Side-chain swaps in an antibody Fv modelled against a maleylpyruvate isomerase N-terminal domain-containing protein

Target, from Actinomycetes: MMIFGPAIDTRPLFPRERRALLDLLGSLDPRDWARPTVCPGWNVHDVVGHVLNDYLRRLSGSRDGHGGAIFVGDETLPAYLARTNEEFVRAIRQCSPQVMIELLAHLGPKLDAL

Starting Fv: VH: QVQLQESGPGLVKPSETLSLTCTVSGGSISSDGLDWGWIRQPPGKGLEWIGSIHYGGSADYNPSLKSRVTISVDTSKNQFSLKMNSMTAADTAVYYCAREVYIIIISVSSHVWTDIDYWGQGTLVTVSS VL: QSALTQPPSVSGAPGQRVAISCTGSSAKSGGPLVVHWYQQLPRTAPKLLIYGNFKRASGVPDRFSGSQSGTSASLVITGLQPEDEADYFCQSYDYRTKISVFGTGTKVTVL

The predicted pose of the binder on its target:
Amino acid sequence: MMIFGPAIDTRPLFPRERRALLDLLGSLDPRDWARPTVCPGWNVHDVVGHVLNDYLRRLSGSRDGHGGAIFVGDETLPAYLARTNEEFVRAIRQCSPQVMIELLAHLGPKLDAL
Amino acid sequence: QVQLQESGPGLVKPSETLSLTCTVSGGSISSDGLDWGWIRQPPGKGLEWIGSIHYGGSADYNPSLKSRVTISVDTSKNQFSLKMNSMTAADTAVYYCAREVYIIIISVSSHVWTDIDYWGQGTLVTVSS
Amino acid sequence: QSALTQPPSVSGAPGQRVAISCTGSSAKSGGPLVVHWYQQLPRTAPKLLIYGNFKRASGVPDRFSGSQSGTSASLVITGLQPEDEADYFCQSYDYRTKISVFGTGTKVTVL
């Protein structure tokens, strides 16, 4: 369940699971970042970018109280989430795997403190 | 339906180089989610992974064979190949090509694995003087 | 070097249950052992049977199932039938080293 506003009900990784994920990501070759996932239309790079977006939204929204992107037109909550998730994933394609890994490692402890 | 077919000589002299080709039909070799492998089985023995290649040319090898094995890919022919130098009688085996499915799951318990969903019929290679 | 050890043989009468173990030394890194199982009928190529420890490949009867605990995985055949007489191999992949390893193989005999 995702709510636009102060309360976000998502399931972050526990510190142990995050360390395991980061170790796995650090071991991937460049070819592995282009491999497909169970998320249609998103390769490994895209899925990791989406995890990073979740970190950013939780810190920005839940911790800092910042409103997210605005709804456009008549879009429903599911349509809003689909659009904004896709927008971030496409934008973050400019970002290297290494930088994404570093950001996840940096932001993860901040999520644990919430 | 994807099919894999090995081709190459069935007899190789000691110290010579084995060269095998796998032709893939019913599907494209150029897929980010797949790798292409070679496995061998000496008569009456178990299976030994030789190595695998991604269509972009990146290959990985069994450390015990790496010094004498080269795997290559030709995407224009939908084929991948095995070269194994310095063949000995111990290399007599059925050689299989294989399609490997690469799976990565990013979750609370992230996993990476590779399984083989299609095998060629195999070709017997005998190393004999 | 990661190794996967299987019993050399197991046997059972038609209708019985047999289990094949696959024991690895897979490292503590990143999670539990994940194995795939292949059936090799006499003079044929291997065929994928179970992947991801417990998922059946297309067309595989539900009397075949898999499980995993610790550093060991198992293939279970219930309702054993004469056509199940074959060699069975487990296989795993280490994403850190990029090495794939097959188990030592188990011959299933139907009595």

The site comprised a helical surface, including target Leu21, Leu24, Ser27, Val44 and Val47, and a charged stretch containing Asp29, Arg31, Asp32 and Arg35. The heavy chain (HC) covered the hydrophobic part with CDR-H3 and met the arginines mainly through CDR-H1 and CDR-H2. The light chain (LC) contributed CDR-L3. Numbering is sequential along each chain. All structures and binding outcomes were computed, not measured. Each trial modified the best design so far, the incumbent.

Trial 1. For HC Asp32→Arg, in CDR-H1, predicted affinity declined. Both residues rested against target Ala34 and hydrogen-bonded to Arg35 through the backbone, but HC Val108 lost target Leu13. A positive charge may have been unwelcome near Arg35, although the contacts did not establish this.

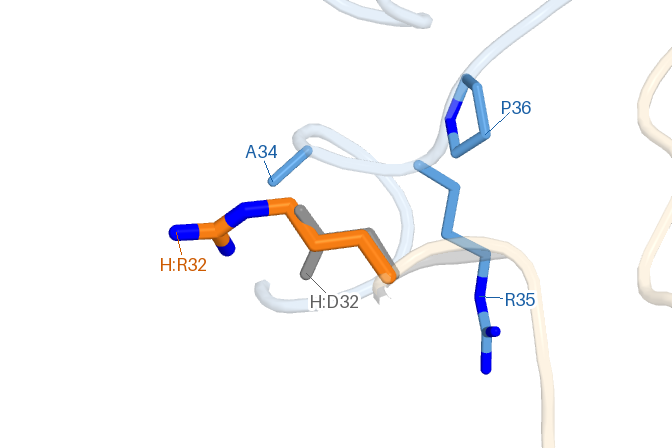
HC Asp32→Arg beside target Ala34, Arg35 and Pro36, with the old side chain gray, the new one orange and target residues blue. The close-ups each come from a single predicted structure, whose polar contacts are dashed; the text goes by what most predictions agree on, which may be fewer bonds.

Trial 2. The modelled complex suggested that HC Val108→Tyr, in CDR-H3, left binding about the same. Valine had leaned on target Leu13, whereas tyrosine only grazed Arg11, Leu13 and Glu17. Close packing there appeared dispensable, and the incumbent stayed.

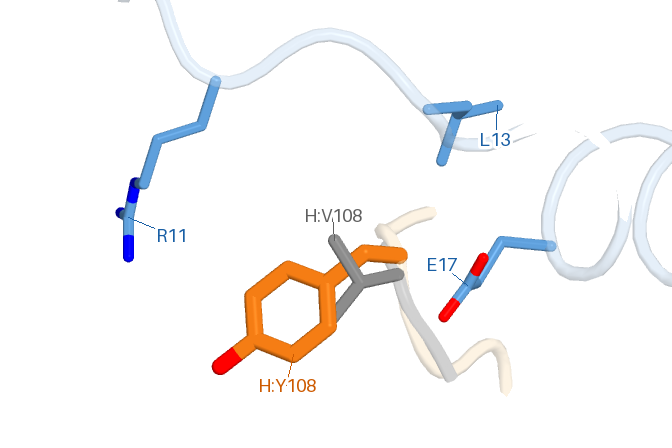
HC Val108→Tyr with target Arg11, Leu13 and Glu17.

Trial 3. Relative to the incumbent, LC Lys98→Trp, in CDR-L3, was predicted to bind far worse. Lysine had hydrogen-bonded to the backbone of target Ser27 and formed salt bridges with Asp29 and Asp32. The variant could not be placed reliably, so its contacts were unknown, but a bulky, uncharged ring could not have replaced those salt bridges.

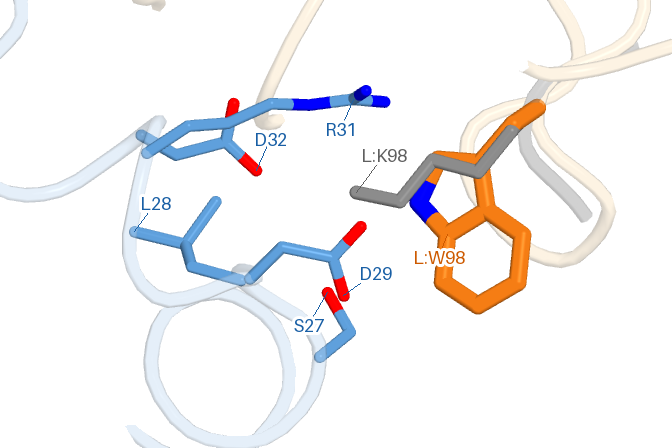
LC Lys98→Trp, superimposed on the earlier pose, with target Ser27, Asp29 and Asp32.

Trial 4. HC Ser58→Gln/Ile106→Val underperformed the incumbent in the prediction. In CDR-H2, glutamine preserved serine's packing and backbone hydrogen bond with target Arg31. In CDR-H3, the shorter valine retained target Val47 but no longer reached Leu21, while HC Val108 gained target Asp9. Reduced hydrophobic coverage was a plausible cause, but neither swap was isolated.

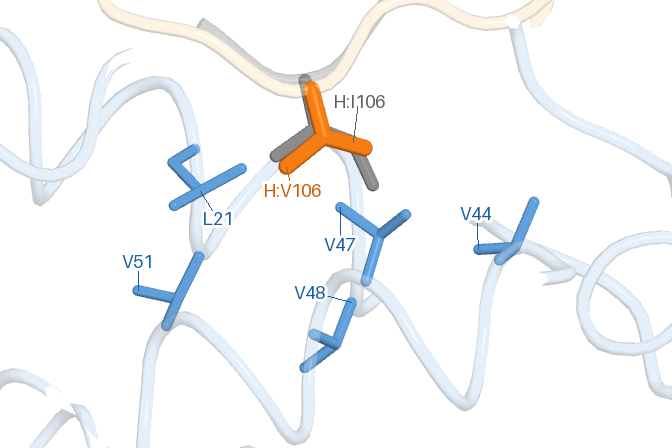
HC Ile106→Val with target Leu21, Val44 and Val47.

Trial 5. HC Ser58→Tyr/Ser110→Met gave a predicted affinity loss. Tyrosine lay against target Pro30 and Arg31 without serine's backbone hydrogen bond. In CDR-H3, methionine turned a glancing approach into packing with target Ala20, Leu21 and Leu24. Meanwhile, LC Lys98 neared the like-charged target Arg31, and HC Val108 lost target Leu13. The added packing apparently did not offset the other changes.

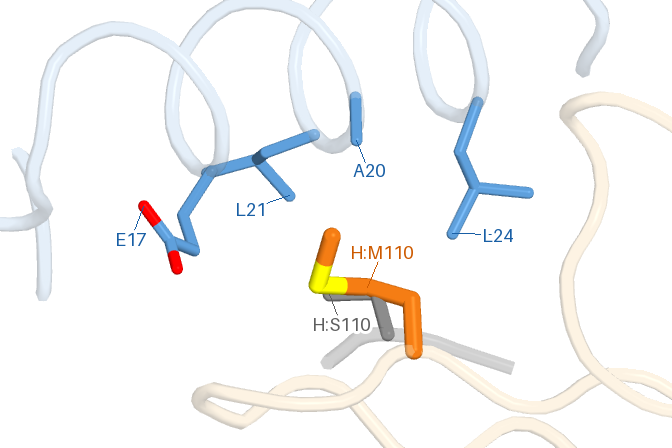
HC Ser110→Met with target Ala20, Leu21 and Leu24.

Trial 6. HC Asp32→Asn/Gly33→Ala was predicted to stabilize the complex and became the incumbent. Asparagine kept the contact with target Ala34 and the backbone hydrogen bond to Arg35. Glycine had only brushed target Arg35 and Pro36, whereas alanine settled against Pro36; HC Val108 also gained target Asp9. The new methyl group may have filled a gap or stiffened CDR-H1, but the swaps' contributions could not be separated.

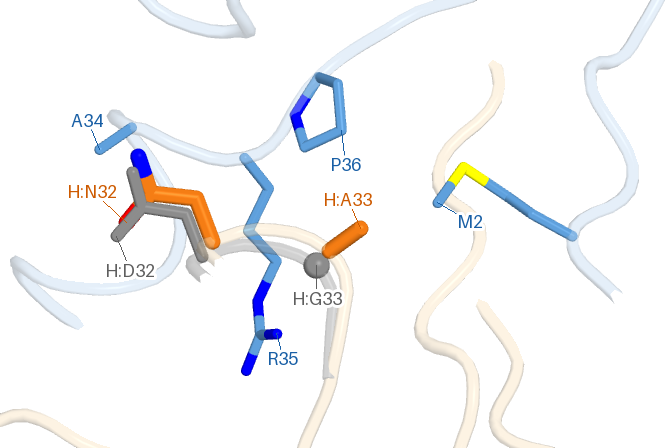
HC Asp32→Asn/Gly33→Ala with target Ala34, Arg35 and Pro36.

Trial 7. For HC Val112→Met/LC Lys98→Arg, computed affinity held steady, and the incumbent stayed. In CDR-H3, methionine exchanged valine's target Leu24 contact for Leu28 and Asp32. Arginine kept the bonds to target Ser27 and Asp32 and added a salt bridge to Asp29, which lysine now lacked, but approached the positive Arg31. Among other shifts, HC Asp35 gained a salt bridge to target Arg31, and HC Ser58 lost its hydrogen bond there. Gains and losses may have cancelled.

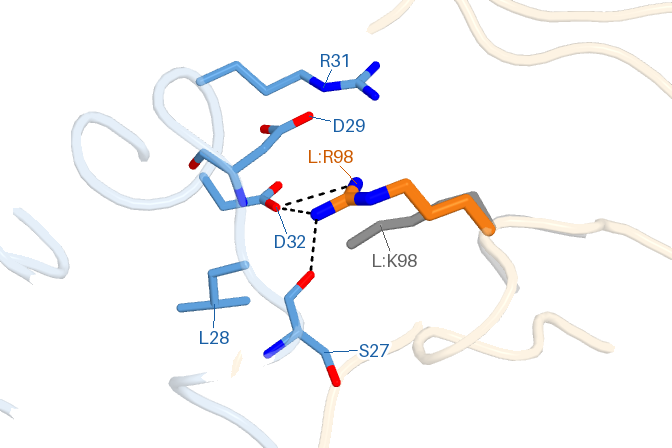
LC Lys98→Arg with target Ser27, Asp29, Arg31 and Asp32.

Trial 8. Modelling suggested that HC Tyr102→Phe, in CDR-H3, tightened binding, and it was carried forward. Either ring lay against target Asp32 and Arg35, while HC Val108 lost target Asp9. Tyrosine's hydroxyl had shown no hydrogen bond to the target, so removing it may have avoided the cost of burying an unpaired polar group.

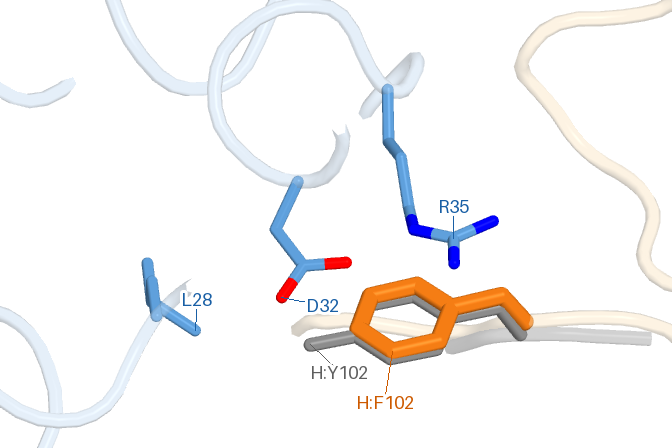
HC Tyr102→Phe with target Leu28, Asp32 and Arg35.

Trial 9. Against the new incumbent, HC Ser107→Glu, in CDR-H3, was expected to bind far worse. Serine had skimmed target Ala7, Ile8 and Leu13; glutamate found no stable partner. HC Phe102 lost target Asp32, and HC Val108 lost target Leu13. A larger, charged side chain beside these nonpolar residues may have disturbed the loop.

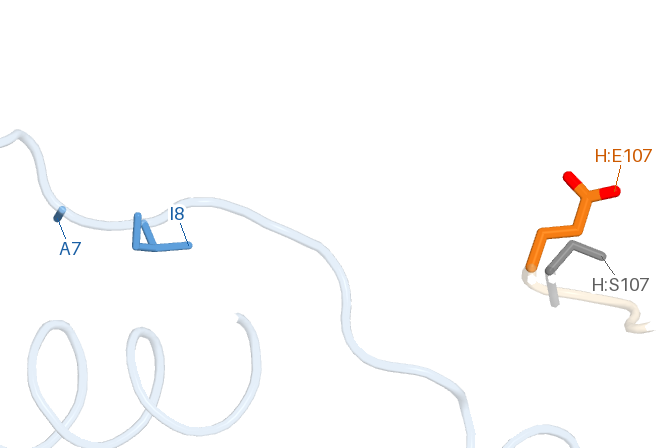
HC Ser107→Glu with target Ala7 and Ile8.

Trial 10. HC Ser107→Gly performed like the incumbent in the model and was not adopted. Of serine's faint contacts, only target Leu13 remained, and HC Val108 lost its hold on that residue. Position 107 seemed to require a small or uncharged residue rather than serine's hydroxyl.

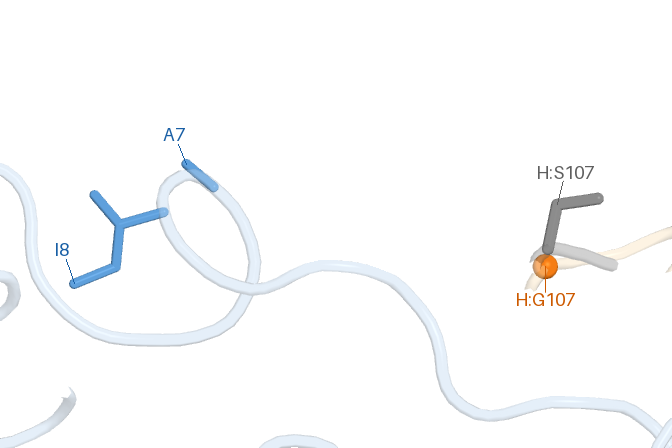
HC Ser107→Gly with target Ala7 and Ile8.

Trial 11. HC Val108→Tyr/LC Lys55→Phe produced a loss in computed affinity. Valine by then touched target Leu13 and Glu17; tyrosine lay against Asp9, Arg11 and Leu13. LC position 55, in CDR-L2, made no lasting target contact with either residue. Tyrosine's earlier neutrality cast suspicion on the LC swap, but the incumbent had since changed, leaving the cause uncertain.

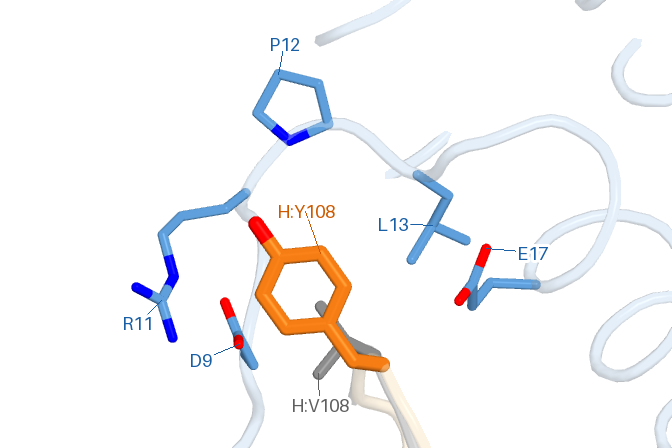
HC Val108→Tyr with target Asp9, Arg11, Leu13 and Glu17.

Trial 12. HC Val108→Pro destabilized the modelled complex. Valine's packing with target Leu13 and Glu17 dwindled to a slight touch on Glu17. Because loosening the Leu13 contact had been tolerated before, proline's backbone restriction may have mattered more.

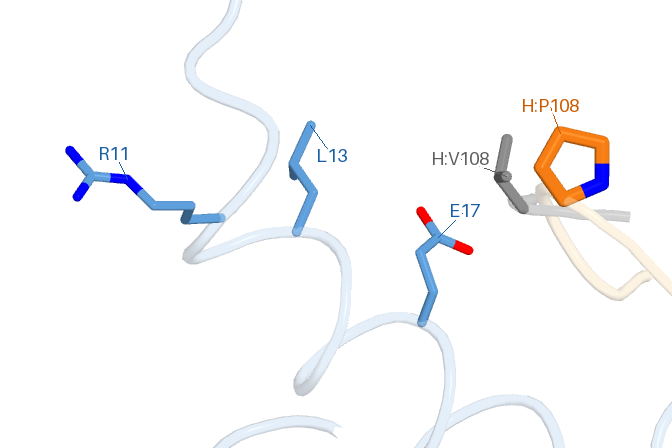
HC Val108→Pro with target Arg11, Leu13 and Glu17.

Trial 13. With HC Leu34→Trp, in CDR-H1, predicted affinity fell. Both side chains scarcely reached target Arg35. HC Ile104 gained target Leu24 and HC Val108 lost target Leu13, hinting that the larger ring acted indirectly by shifting CDR-H3.

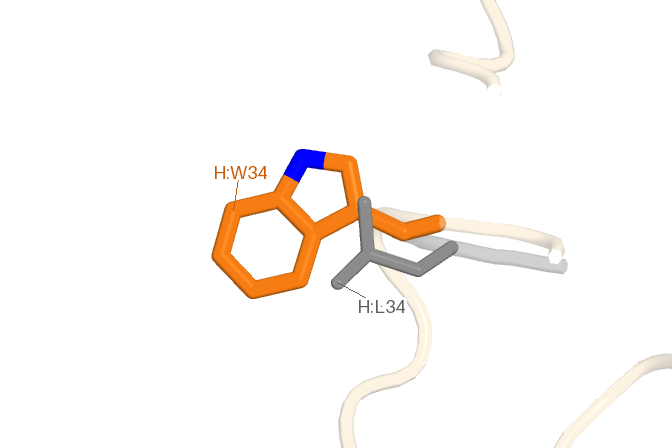
HC Leu34→Trp, with no target residue near enough to be drawn.

Trial 14. The model suggested that LC Tyr95→Arg/Lys98→Arg, both in CDR-L3, loosened binding. Tyrosine had covered target Leu24 and Ser27; its replacement retained Leu24, hydrogen-bonded to Ser27 and formed a salt bridge with Asp23. LC Arg98 paired with target Asp29 and Asp32 but lost the Ser27 backbone bond and approached Arg31 and Arg35. HC Ser58 also lost its hydrogen bond. Repulsion and lost bonds may have offset the new salt bridges.

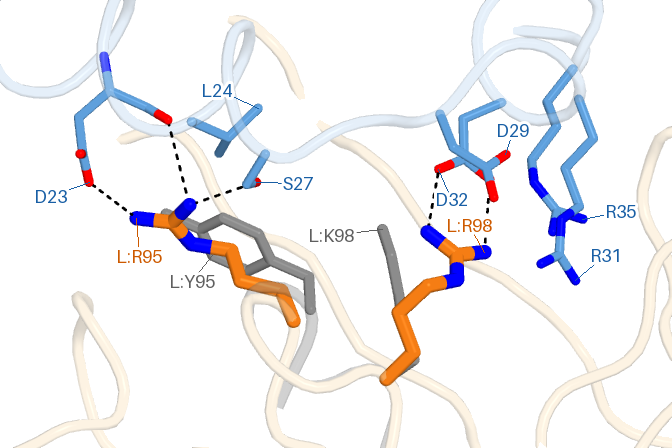
LC Tyr95→Arg/Lys98→Arg with target Asp23, Ser27, Asp29, Arg31 and Asp32.

Trial 15. Compared with the incumbent, HC Ser58→Asp/Ile105→Ser was predicted to bind worse. Aspartate kept serine's contacts with target Arg31 without forming a salt bridge. Position 105, in CDR-H3, had no consistent target contact before or after. The contacts did not explain the decline.

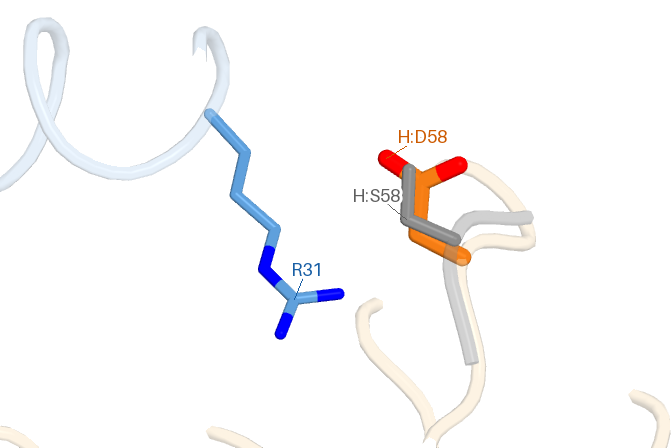
HC Ser58→Asp with target Arg31.

Trial 16. LC Tyr95→Arg alone underperformed the incumbent in the model. In place of tyrosine's packing with target Leu24 and Ser27, arginine touched Leu24, hydrogen-bonded to Ser27 and the Asp23 backbone, and formed a salt bridge with Asp23. These polar bonds, which compete with water, were presumably worth less than the aromatic ring's fit against the helix.

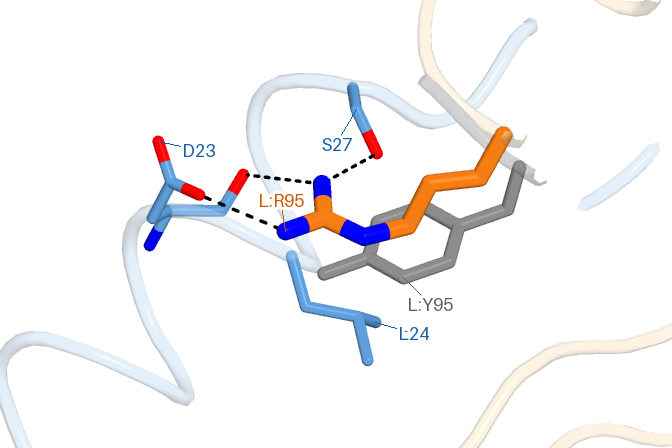
LC Tyr95→Arg with target Asp23, Leu24 and Ser27.

Trial 17. HC Asn32→Met led to a large predicted affinity loss. The contact with target Ala34 and the backbone hydrogen bond to Arg35 persisted, so the contacts offered no explanation. Together with the arginine result, this suggested that long side chains suited the position poorly.

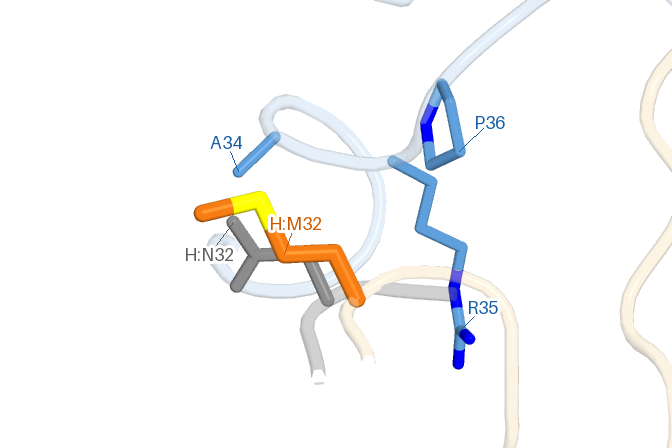
HC Asn32→Met with target Ala34, Arg35 and Pro36.

The best design overall came from trial 8 and carried HC Asp32→Asn/Gly33→Ala/Tyr102→Phe. It was predicted to bind better than the starting Fv, with moderate confidence in its modelled interface.

Final Fv: VH: QVQLQESGPGLVKPSETLSLTCTVSGGSISSNALDWGWIRQPPGKGLEWIGSIHYGGSADYNPSLKSRVTISVDTSKNQFSLKMNSMTAADTAVYYCAREVFIIIISVSSHVWTDIDYWGQGTLVTVSS VL: QSALTQPPSVSGAPGQRVAISCTGSSAKSGGPLVVHWYQQLPRTAPKLLIYGNFKRASGVPDRFSGSQSGTSASLVITGLQPEDEADYFCQSYDYRTKISVFGTGTKVTVL

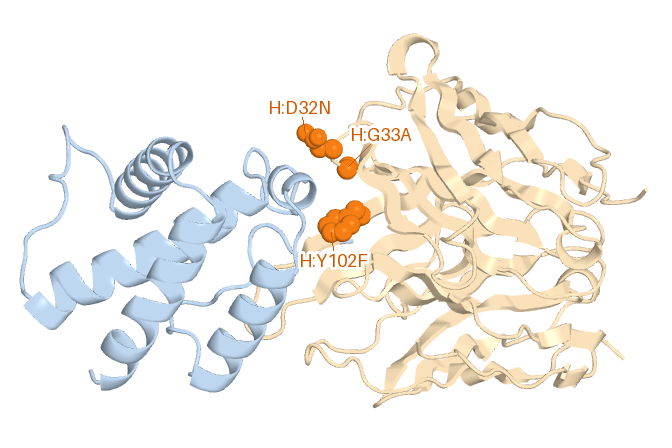
The final complex, with the target pale blue, the binder pale orange and side chains differing from the start as orange spheres.

The predictions favored a hydrophobic CDR-H3, with HC Ile104, Ile106 and Val112 covering target Leu21, Leu24, Leu28, Val44 and Val47. They preferred phenylalanine at HC 102, against target Asp32 and Arg35, and tyrosine over arginine at LC 95. Compact HC Asn32 and Ala33 together suited target Ala34 to Pro36. At the charged stretch, they favored a positive residue at LC 98 facing target Asp32. HC Asp35 and Asp60 paired with target Arg35 and Arg31, respectively, but were never varied. HC Ser58 appeared worth retaining, although it was only replaced in combination.

The predictions disfavored long side chains at HC 32, glutamate at HC 107 and tryptophan at LC 98 most strongly, followed by proline at HC 108 and tryptophan at HC 34. Extra contacts or salt bridges did not by themselves improve predicted binding.